Biochemist: The target is a Bacillaceae protein containing an RNA polymerase sigma-70 region 4 domain: MGAISEKERRLESKYPALDNPAGVRMLLGDYHALKERQYAGDYDAVVILVDLATAIERAGLTDRQREALRLVFEDDLSQVDTADMLGVSKQTVNRLVSVGLAKVARVFESWARQGEGYSLDVNETEGERQNDEIH

The starting design is a 90-residue minibinder: SKEEEEAIEEIGKAYKSIVAQLRSIKAGEIKDEEEKKKLVKEFIKIAKEMIKKAEEAIKKAKDKDSAEVKELNNQLTLLKFLLEILEFDQ

Predicted structure:
Amino acid sequence: MGAISEKERRLESKYPALDNPAGVRMLLGDYHALKERQYAGDYDAVVILVDLATAIERAGLTDRQREALRLVFEDDLSQVDTADMLGVSKQTVNRLVSVGLAKVARVFESWARQGEGYSLDVNETEGERQNDEIH
Amino acid sequence: SKEEEEAIEEIGKAYKSIVAQLRSIKAGEIKDEEEKKKLVKEFIKIAKEMIKKAEEAIKKAKDKDSAEVKELNNQLTLLKFLLEILEFDQ
Repeated sequence: MGAISEKERRLESKYPALDNPAGVRMLLGDYHALKERQYAGDYDAVVILVDLATAIERAGLTDRQREALRLVFEDDLSQVDTADMLGVSKQTVNRLVSVGLAKVARVFESWARQGEGYSLDVNETEGERQNDEIH
Repeated sequence: SKEEEEAIEEIGKAYKSIVAQLRSIKAGEIKDEEEKKKLVKEFIKIAKEMIKKAEEAIKKAKDKDSAEVKELNNQLTLLKFLLEILEFDQ
């Protein structure tokens, strides 16, 4: 039997961008745009939001990490305003967010390795078509 | 209890099935728009049934701090998020 072609392999590698914190940050940064697409009946956004919610619940976030992510990405607060609300330094907020994003990314990485990976349509809402667009 | 463990298993299976079918829709394996709409409506119905099942099991539980009740509450949280996302698809 011959070797597997590159065309067949590219379909399997199309979604590694969420296996790192930067990709997860971009997805969370698109949260409100995804909600607007969901309200308009866009099933691609529905699937993305369901998978994001599942990953966040599976990530093992501490209460502080979960609250920091919510305040920064869902409530759209600055890190300074988030720090004030949590009673911590801005540096601590940055750490909570960074660790939280890494934990969420590990869930997506695990799913990809188990063959449960999937496409995310973030390129339709952001201009990251080259590095993070994998399908 | 046995009832709690059975609820956890049924809810878990239902959630995994819904997520797998949503992924099939995303992957383009289901292309008919009317079929997609029918599936999402069925997912909403199932999620509501599983929420009631989780709530009943928690209400009947004698030990509210058991590992089973904690898992049921986690499942309930996920099911409510799922409902929120799916019901605004209309």

Where do they meet?

Structural biologist: Every structure and binding outcome here is computed, with nothing measured. The site is largely helical. Binder Leu22, Phe81, Leu82 and Ile85 cover a hydrophobic strip formed by target Val46, Val47, Leu49, Val50 and Ala53. Around it lie the target's aromatic Tyr39 and Tyr43 and polar Gln38, Asp51, Thr54 and Glu57. Each binder mutant is built on and compared with the best design so far, the reference.

Biochemist: True or false: Val19→Phe would cost predicted binding.

Structural biologist: True, a large loss is predicted. Binder Val19, in helix 1, grazes target Val50 and Asp51. The mutant cannot be placed reliably, perhaps because the ring needs more room than this gap offers.

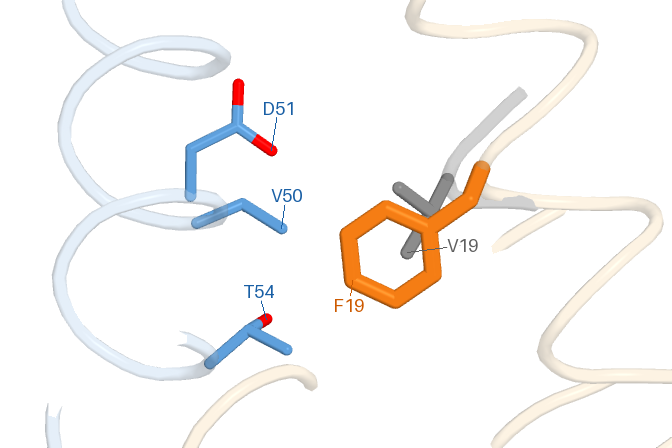
Val19→Phe laid onto the reference pose, with the old side chain gray, the new one orange, and target Val50, Asp51 and Thr54 blue. Here and below, any dashes link polar atoms that lie close in one sampled model; a bond that most other predictions lack is treated as absent in the text.

Biochemist: With Leu82→Lys, would modelled binding get stronger?

Structural biologist: No, it is predicted to weaken sharply. This helix 3 leucine rests on target Val50, while the mutant has no convincing bound position. Burying a charge against that hydrophobic surface is probably costly.

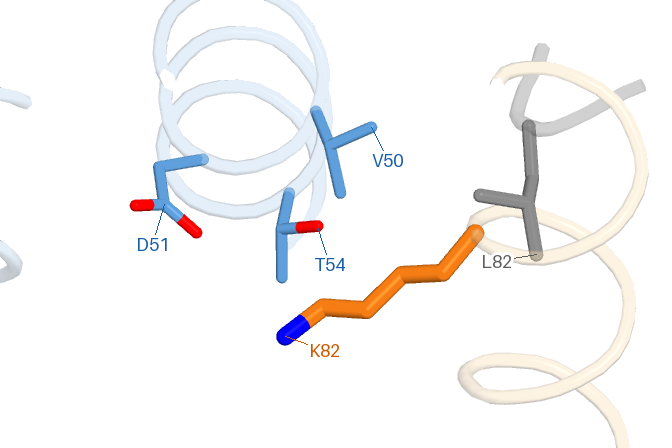
Leu82→Lys with target Val50, Asp51 and Thr54.

Biochemist: Is Leu78→Met a gain or a loss?

Structural biologist: A predicted loss. The leucine, also in helix 3, lies against target Thr54 and Glu57. Methionine leaves the docking uncertain. It is still hydrophobic, but its flexible, unbranched chain may fit less snugly.

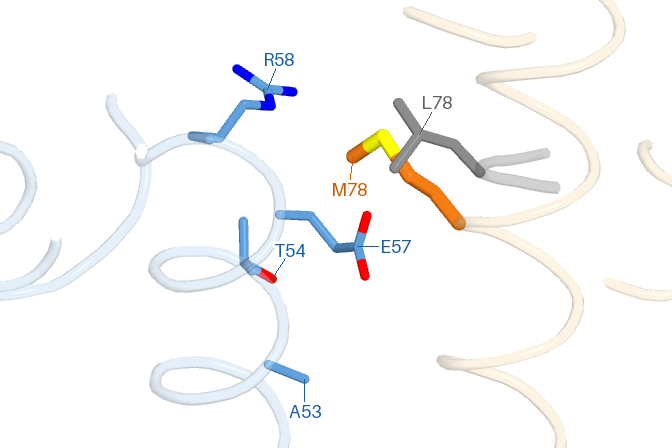
Leu78→Met with target Ala53, Thr54, Glu57 and Arg58.

Biochemist: Is Leu78→Val expected to make the binder stickier?

Structural biologist: No, far less sticky in the prediction, again without a dependable pose. Valine may be too short to reach target Thr54 and Glu57. Together, these two mutants suggest that both reach and shape matter.

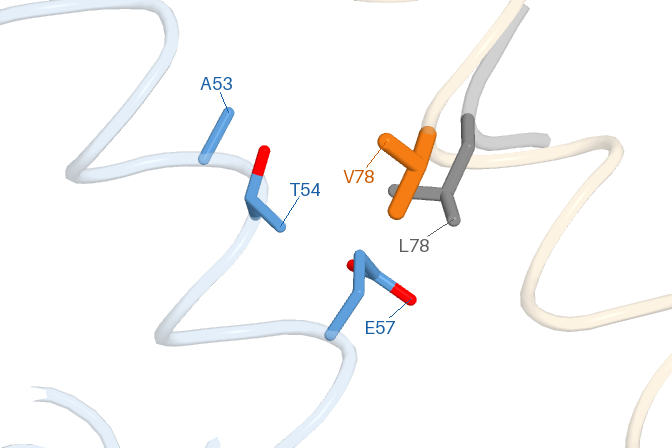
Leu78→Val with target Ala53, Thr54 and Glu57.

Biochemist: Is Phe88→Ala predicted to bind less or more avidly than the reference?

Structural biologist: Much less avidly, as modelled. The ring, near the end of helix 3, leans on target Gln38 and Tyr39. Alanine yields no reliable complex, suggesting that this broad contact anchors the helix.

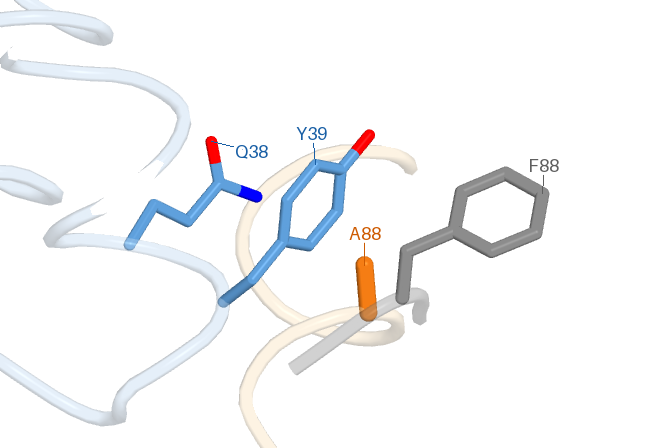
Phe88→Ala with target Gln38 and Tyr39.

Biochemist: True or false: Ile85→Leu would cost predicted binding.

Structural biologist: False; it gains predicted binding and becomes the reference. In helix 3, isoleucine contacts target Val46, Leu49 and Val50. Leucine trades Val50 for packing against target Gln38, keeping its backbone hydrogen bond to that residue.

The binder also shifts. Its Leu78 reaches target Ala53 and its Phe81 reaches target Leu49, while its Leu22 and Leu82 leave target Val50 and its Tyr15 loses packing against target Thr54. Moving the side chain's branch point outward may let the whole helix seat better.

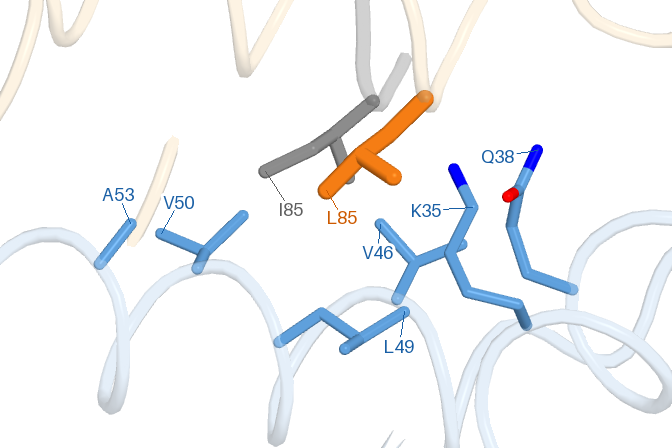
Ile85→Leu with target Gln38, Val46, Leu49 and Val50.

Biochemist: If the binder carried Lys26→Tyr, would modelled binding strengthen?

Structural biologist: No, it is expected to weaken. This helix 1 lysine lies along target Asp44 and Val47. The mutant's placement is uncertain, and a rigid ring may fit poorly where a flexible, positive chain borders an acid.

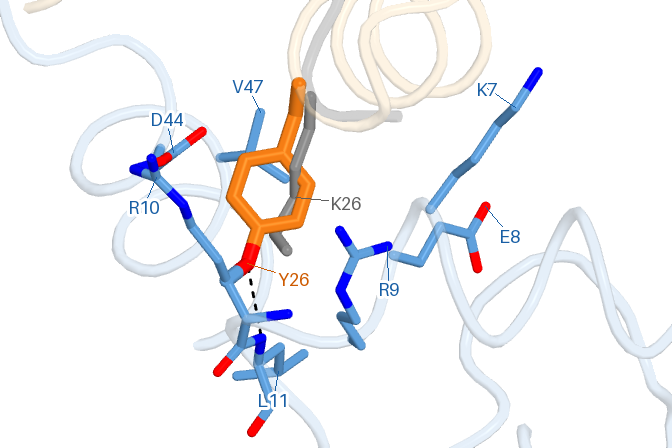
Lys26→Tyr with target Arg10, Asp44 and Val47.

Biochemist: Is Thr77→Lys a gain or a loss?

Structural biologist: Seemingly a wash in the prediction, so threonine stays. From helix 3 it presses against target Glu57, which lysine only brushes, forming no salt bridge despite the opposite charges. The pose moves, and binder Phe88 loses a contact with target Tyr43.

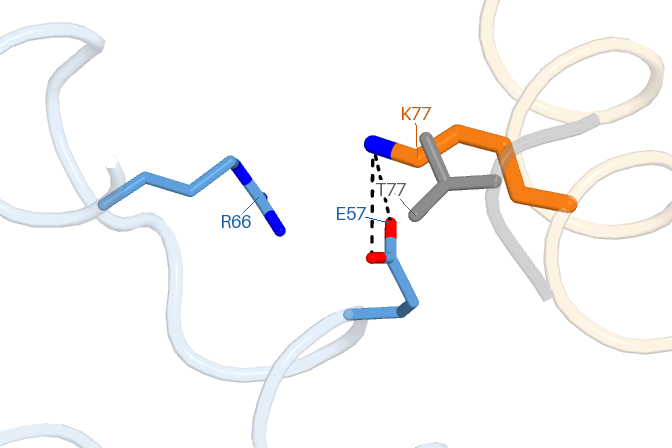
Thr77→Lys with target Glu57 and Arg66.

Biochemist: Is Val19→Tyr expected to make the binder stickier?

Structural biologist: No, it is predicted to be less sticky. Valine's light contact with target Val50 and Asp51 gives way to an unresolved pose. As with phenylalanine, crowding is a plausible cause.

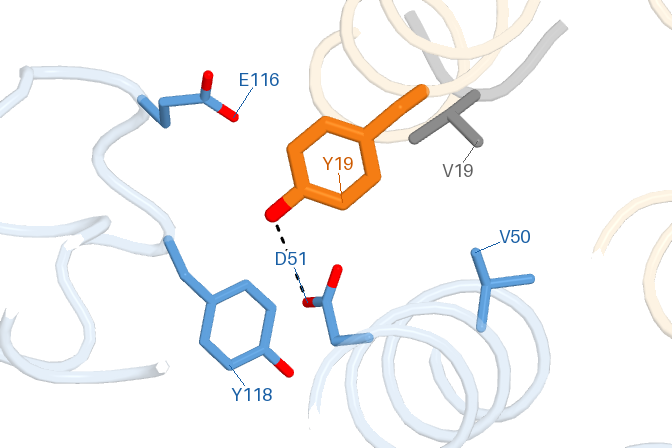
Val19→Tyr with target Val50, Asp51, Glu116 and Tyr118.

Biochemist: Does Arg23→Asn bind less or more avidly in the model?

Structural biologist: Less avidly, by prediction. This helix 1 arginine forms a salt bridge with target Asp51, whereas the short, neutral asparagine merely skims target Val47 and Tyr118. Binder Phe88 also leaves target Tyr43, but that happens without penalty in Thr77→Lys, making the missing bridge the likelier cause.

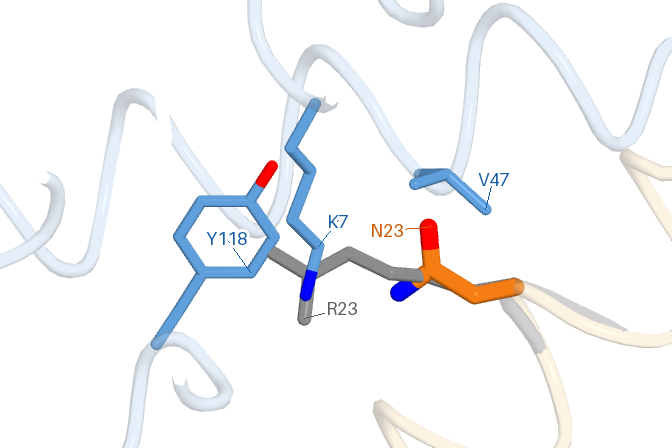
Arg23→Asn, with the old binder laid onto the new pose, beside target Lys7, Val47 and Tyr118.

Biochemist: True or false: Asn74→Ser would cost predicted binding.

Structural biologist: False; predicted binding improves, and serine joins the reference. Asparagine, in helix 3, hardly meets target Glu57 and Arg58. Serine hydrogen-bonds to both and nestles against that glutamate, so its compact hydroxyl appears better placed. The contact between binder Phe88 and target Tyr43 goes here too.

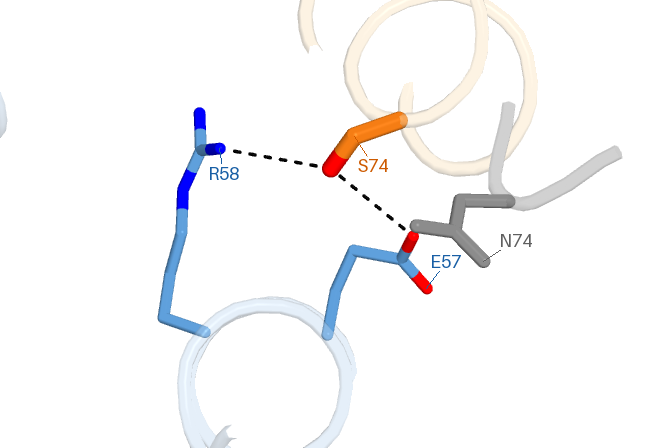
Asn74→Ser with target Glu57 and Arg58.

Biochemist: With Lys13→His and Ser74→Asn together, would modelled binding get stronger?

Structural biologist: No, it is predicted to weaken greatly. Binder position 13, in helix 1, has no lasting target contact either way. Restoring asparagine removes the hydrogen bonds to target Glu57 and Arg58, and the mutant sits differently. That fits serine's earlier advantage, although histidine may add to the loss.

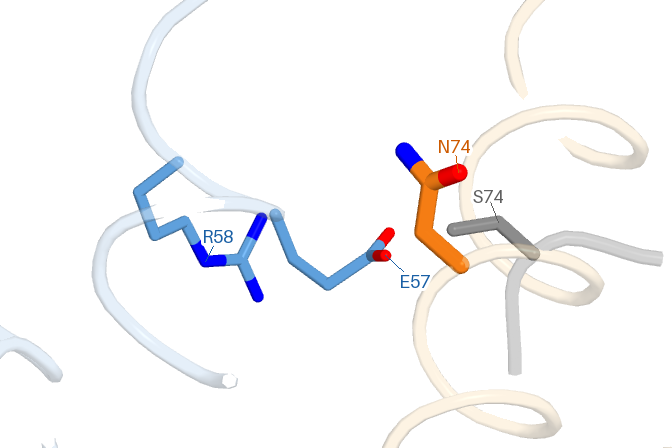
Ser74→Asn with target Glu57 and Arg58.

Biochemist: Is Lys16→Asn a gain or a loss?

Structural biologist: Neither, by prediction, so the reference stands. This helix 1 lysine forms a salt bridge with target Glu116, while asparagine finds no consistent partner and the pose shifts. That bridge appears dispensable.

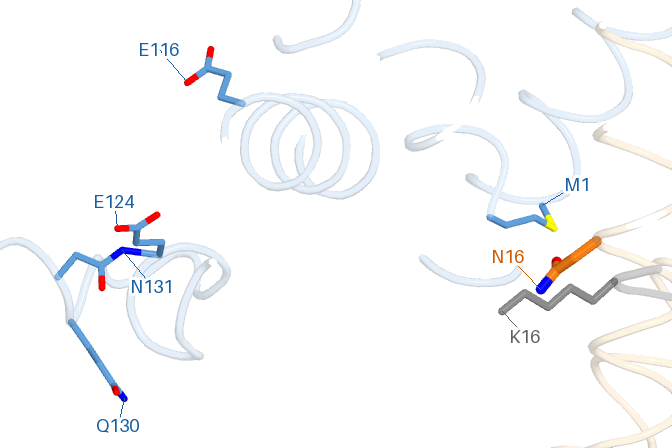
Lys16→Asn with target Glu116 and Glu124.

Biochemist: Is Asp89→Leu expected to make the binder stickier?

Structural biologist: Yes, it is predicted to be stickier and becomes the reference. Aspartate, at the tip of helix 3, makes no sustained target contact. Leucine settles against target Gly41, Tyr43 and Val46, and binder Leu22 also reaches that tyrosine. Covering this nonpolar patch apparently outweighs losing binder Glu71's salt bridge to target Arg58 and binder Leu85's backbone hydrogen bond to target Gln38.

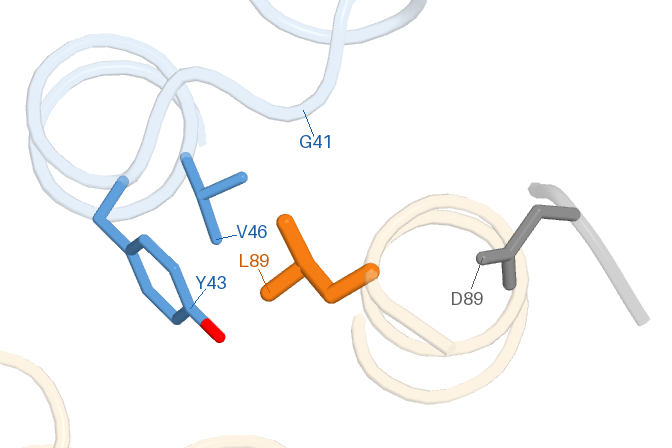
Asp89→Leu, with the old binder laid onto the new pose, beside target Gly41, Tyr43 and Val46.

Biochemist: Is Thr77→Gly predicted to bind less or more avidly?

Structural biologist: About equally, as computed, and threonine is kept. Glycine gives up the contact with target Glu57, while binder Glu71 regains its bridge to target Arg58. These may cancel, though the similar result with lysine suggests threonine contributes little.

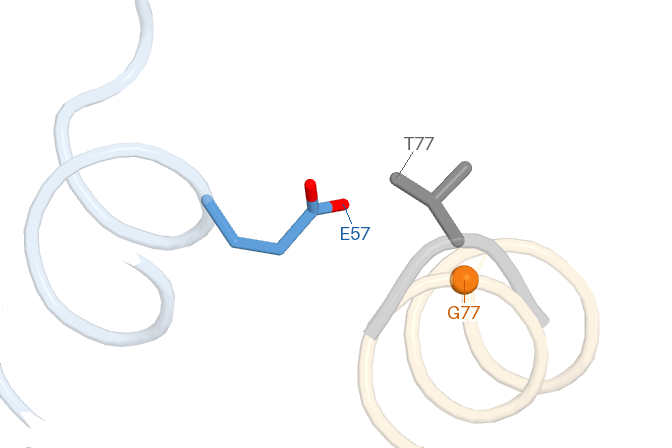
Thr77→Gly with target Glu57.

Biochemist: True or false: Lys16→Glu with Lys26→Ala would cost predicted binding.

Structural biologist: False; the pair gains predicted binding, and both enter the reference. As the pose shifts, binder position 16 goes from grazing target Val122 to grazing target Tyr118. Binder position 26 keeps target Asp44 and exchanges target Val47 for Tyr43. A small residue may permit a closer approach, consistent with tyrosine's poor showing there, but neither change can be credited alone.

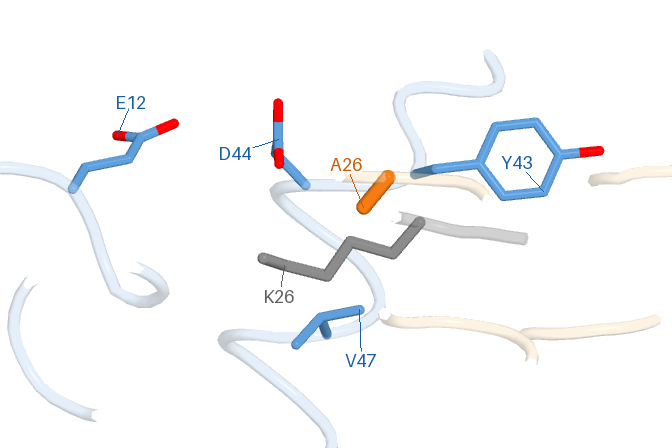
Lys26→Ala with target Tyr43, Asp44 and Val47.

Biochemist: Is Gln75→Leu expected to make the binder stickier?

Structural biologist: No, predicted binding is about unchanged, so glutamine stays. This helix 3 residue has no regular target partner, and leucine only brushes target Arg58, probably burying too little surface to matter.

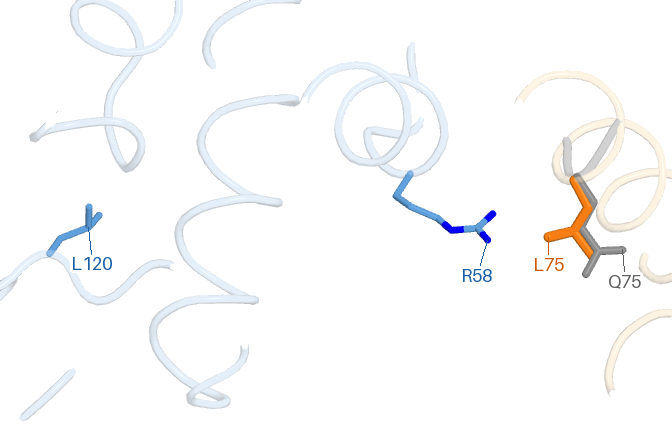
Gln75→Leu with target Arg58 and Leu120.

Biochemist: Which design is best overall?

Structural biologist: The one carrying Lys16→Glu, Lys26→Ala, Asn74→Ser, Ile85→Leu and Asp89→Leu. Its interface is confidently modelled, and its predicted binding is far better than the starting design's: SKEEEEAIEEIGKAYESIVAQLRSIAAGEIKDEEEKKKLVKEFIKIAKEMIKKAEEAIKKAKDKDSAEVKELNSQLTLLKFLLELLEFLQ

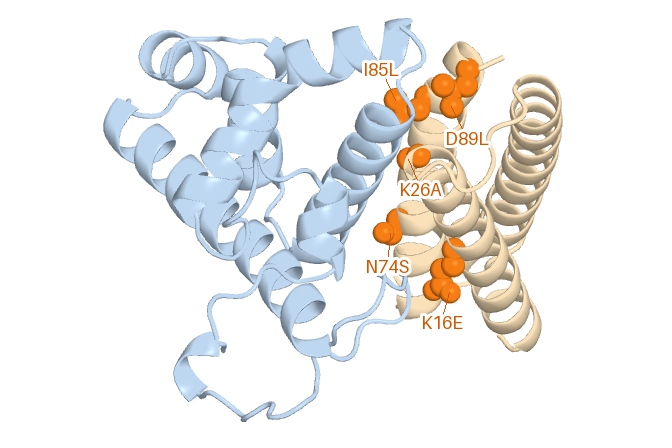
The final complex, with the target pale blue, the binder pale orange and side chains that differ from the start as orange spheres.

Biochemist: What does this target want from a binder?

Structural biologist: The predictions favor a well-fitted hydrophobic face on helix 3: binder Leu78 against target Ala53, Thr54 and Glu57, binder Leu85 against target Gln38 and Val46, binder Phe88 on target Tyr39, and binder Leu89 over target Gly41, Tyr43 and Val46. Binder Leu22, Ile25, Ala26, Lys36 and Val40 also gather around target Tyr43, though the alanine's benefit is seen only alongside binder Glu16.

Among polar contacts, they favor the binder's long, positive Arg23 pairing with target Asp51 and its small Ser74 hydrogen-bonding to target Glu57. Binder positions 16, 75 and 77 look tolerant. The predictions disfavor aromatic rings at binder position 19, tyrosine at 26, lysine at 82, methionine or valine at 78, and removing the ring at 88.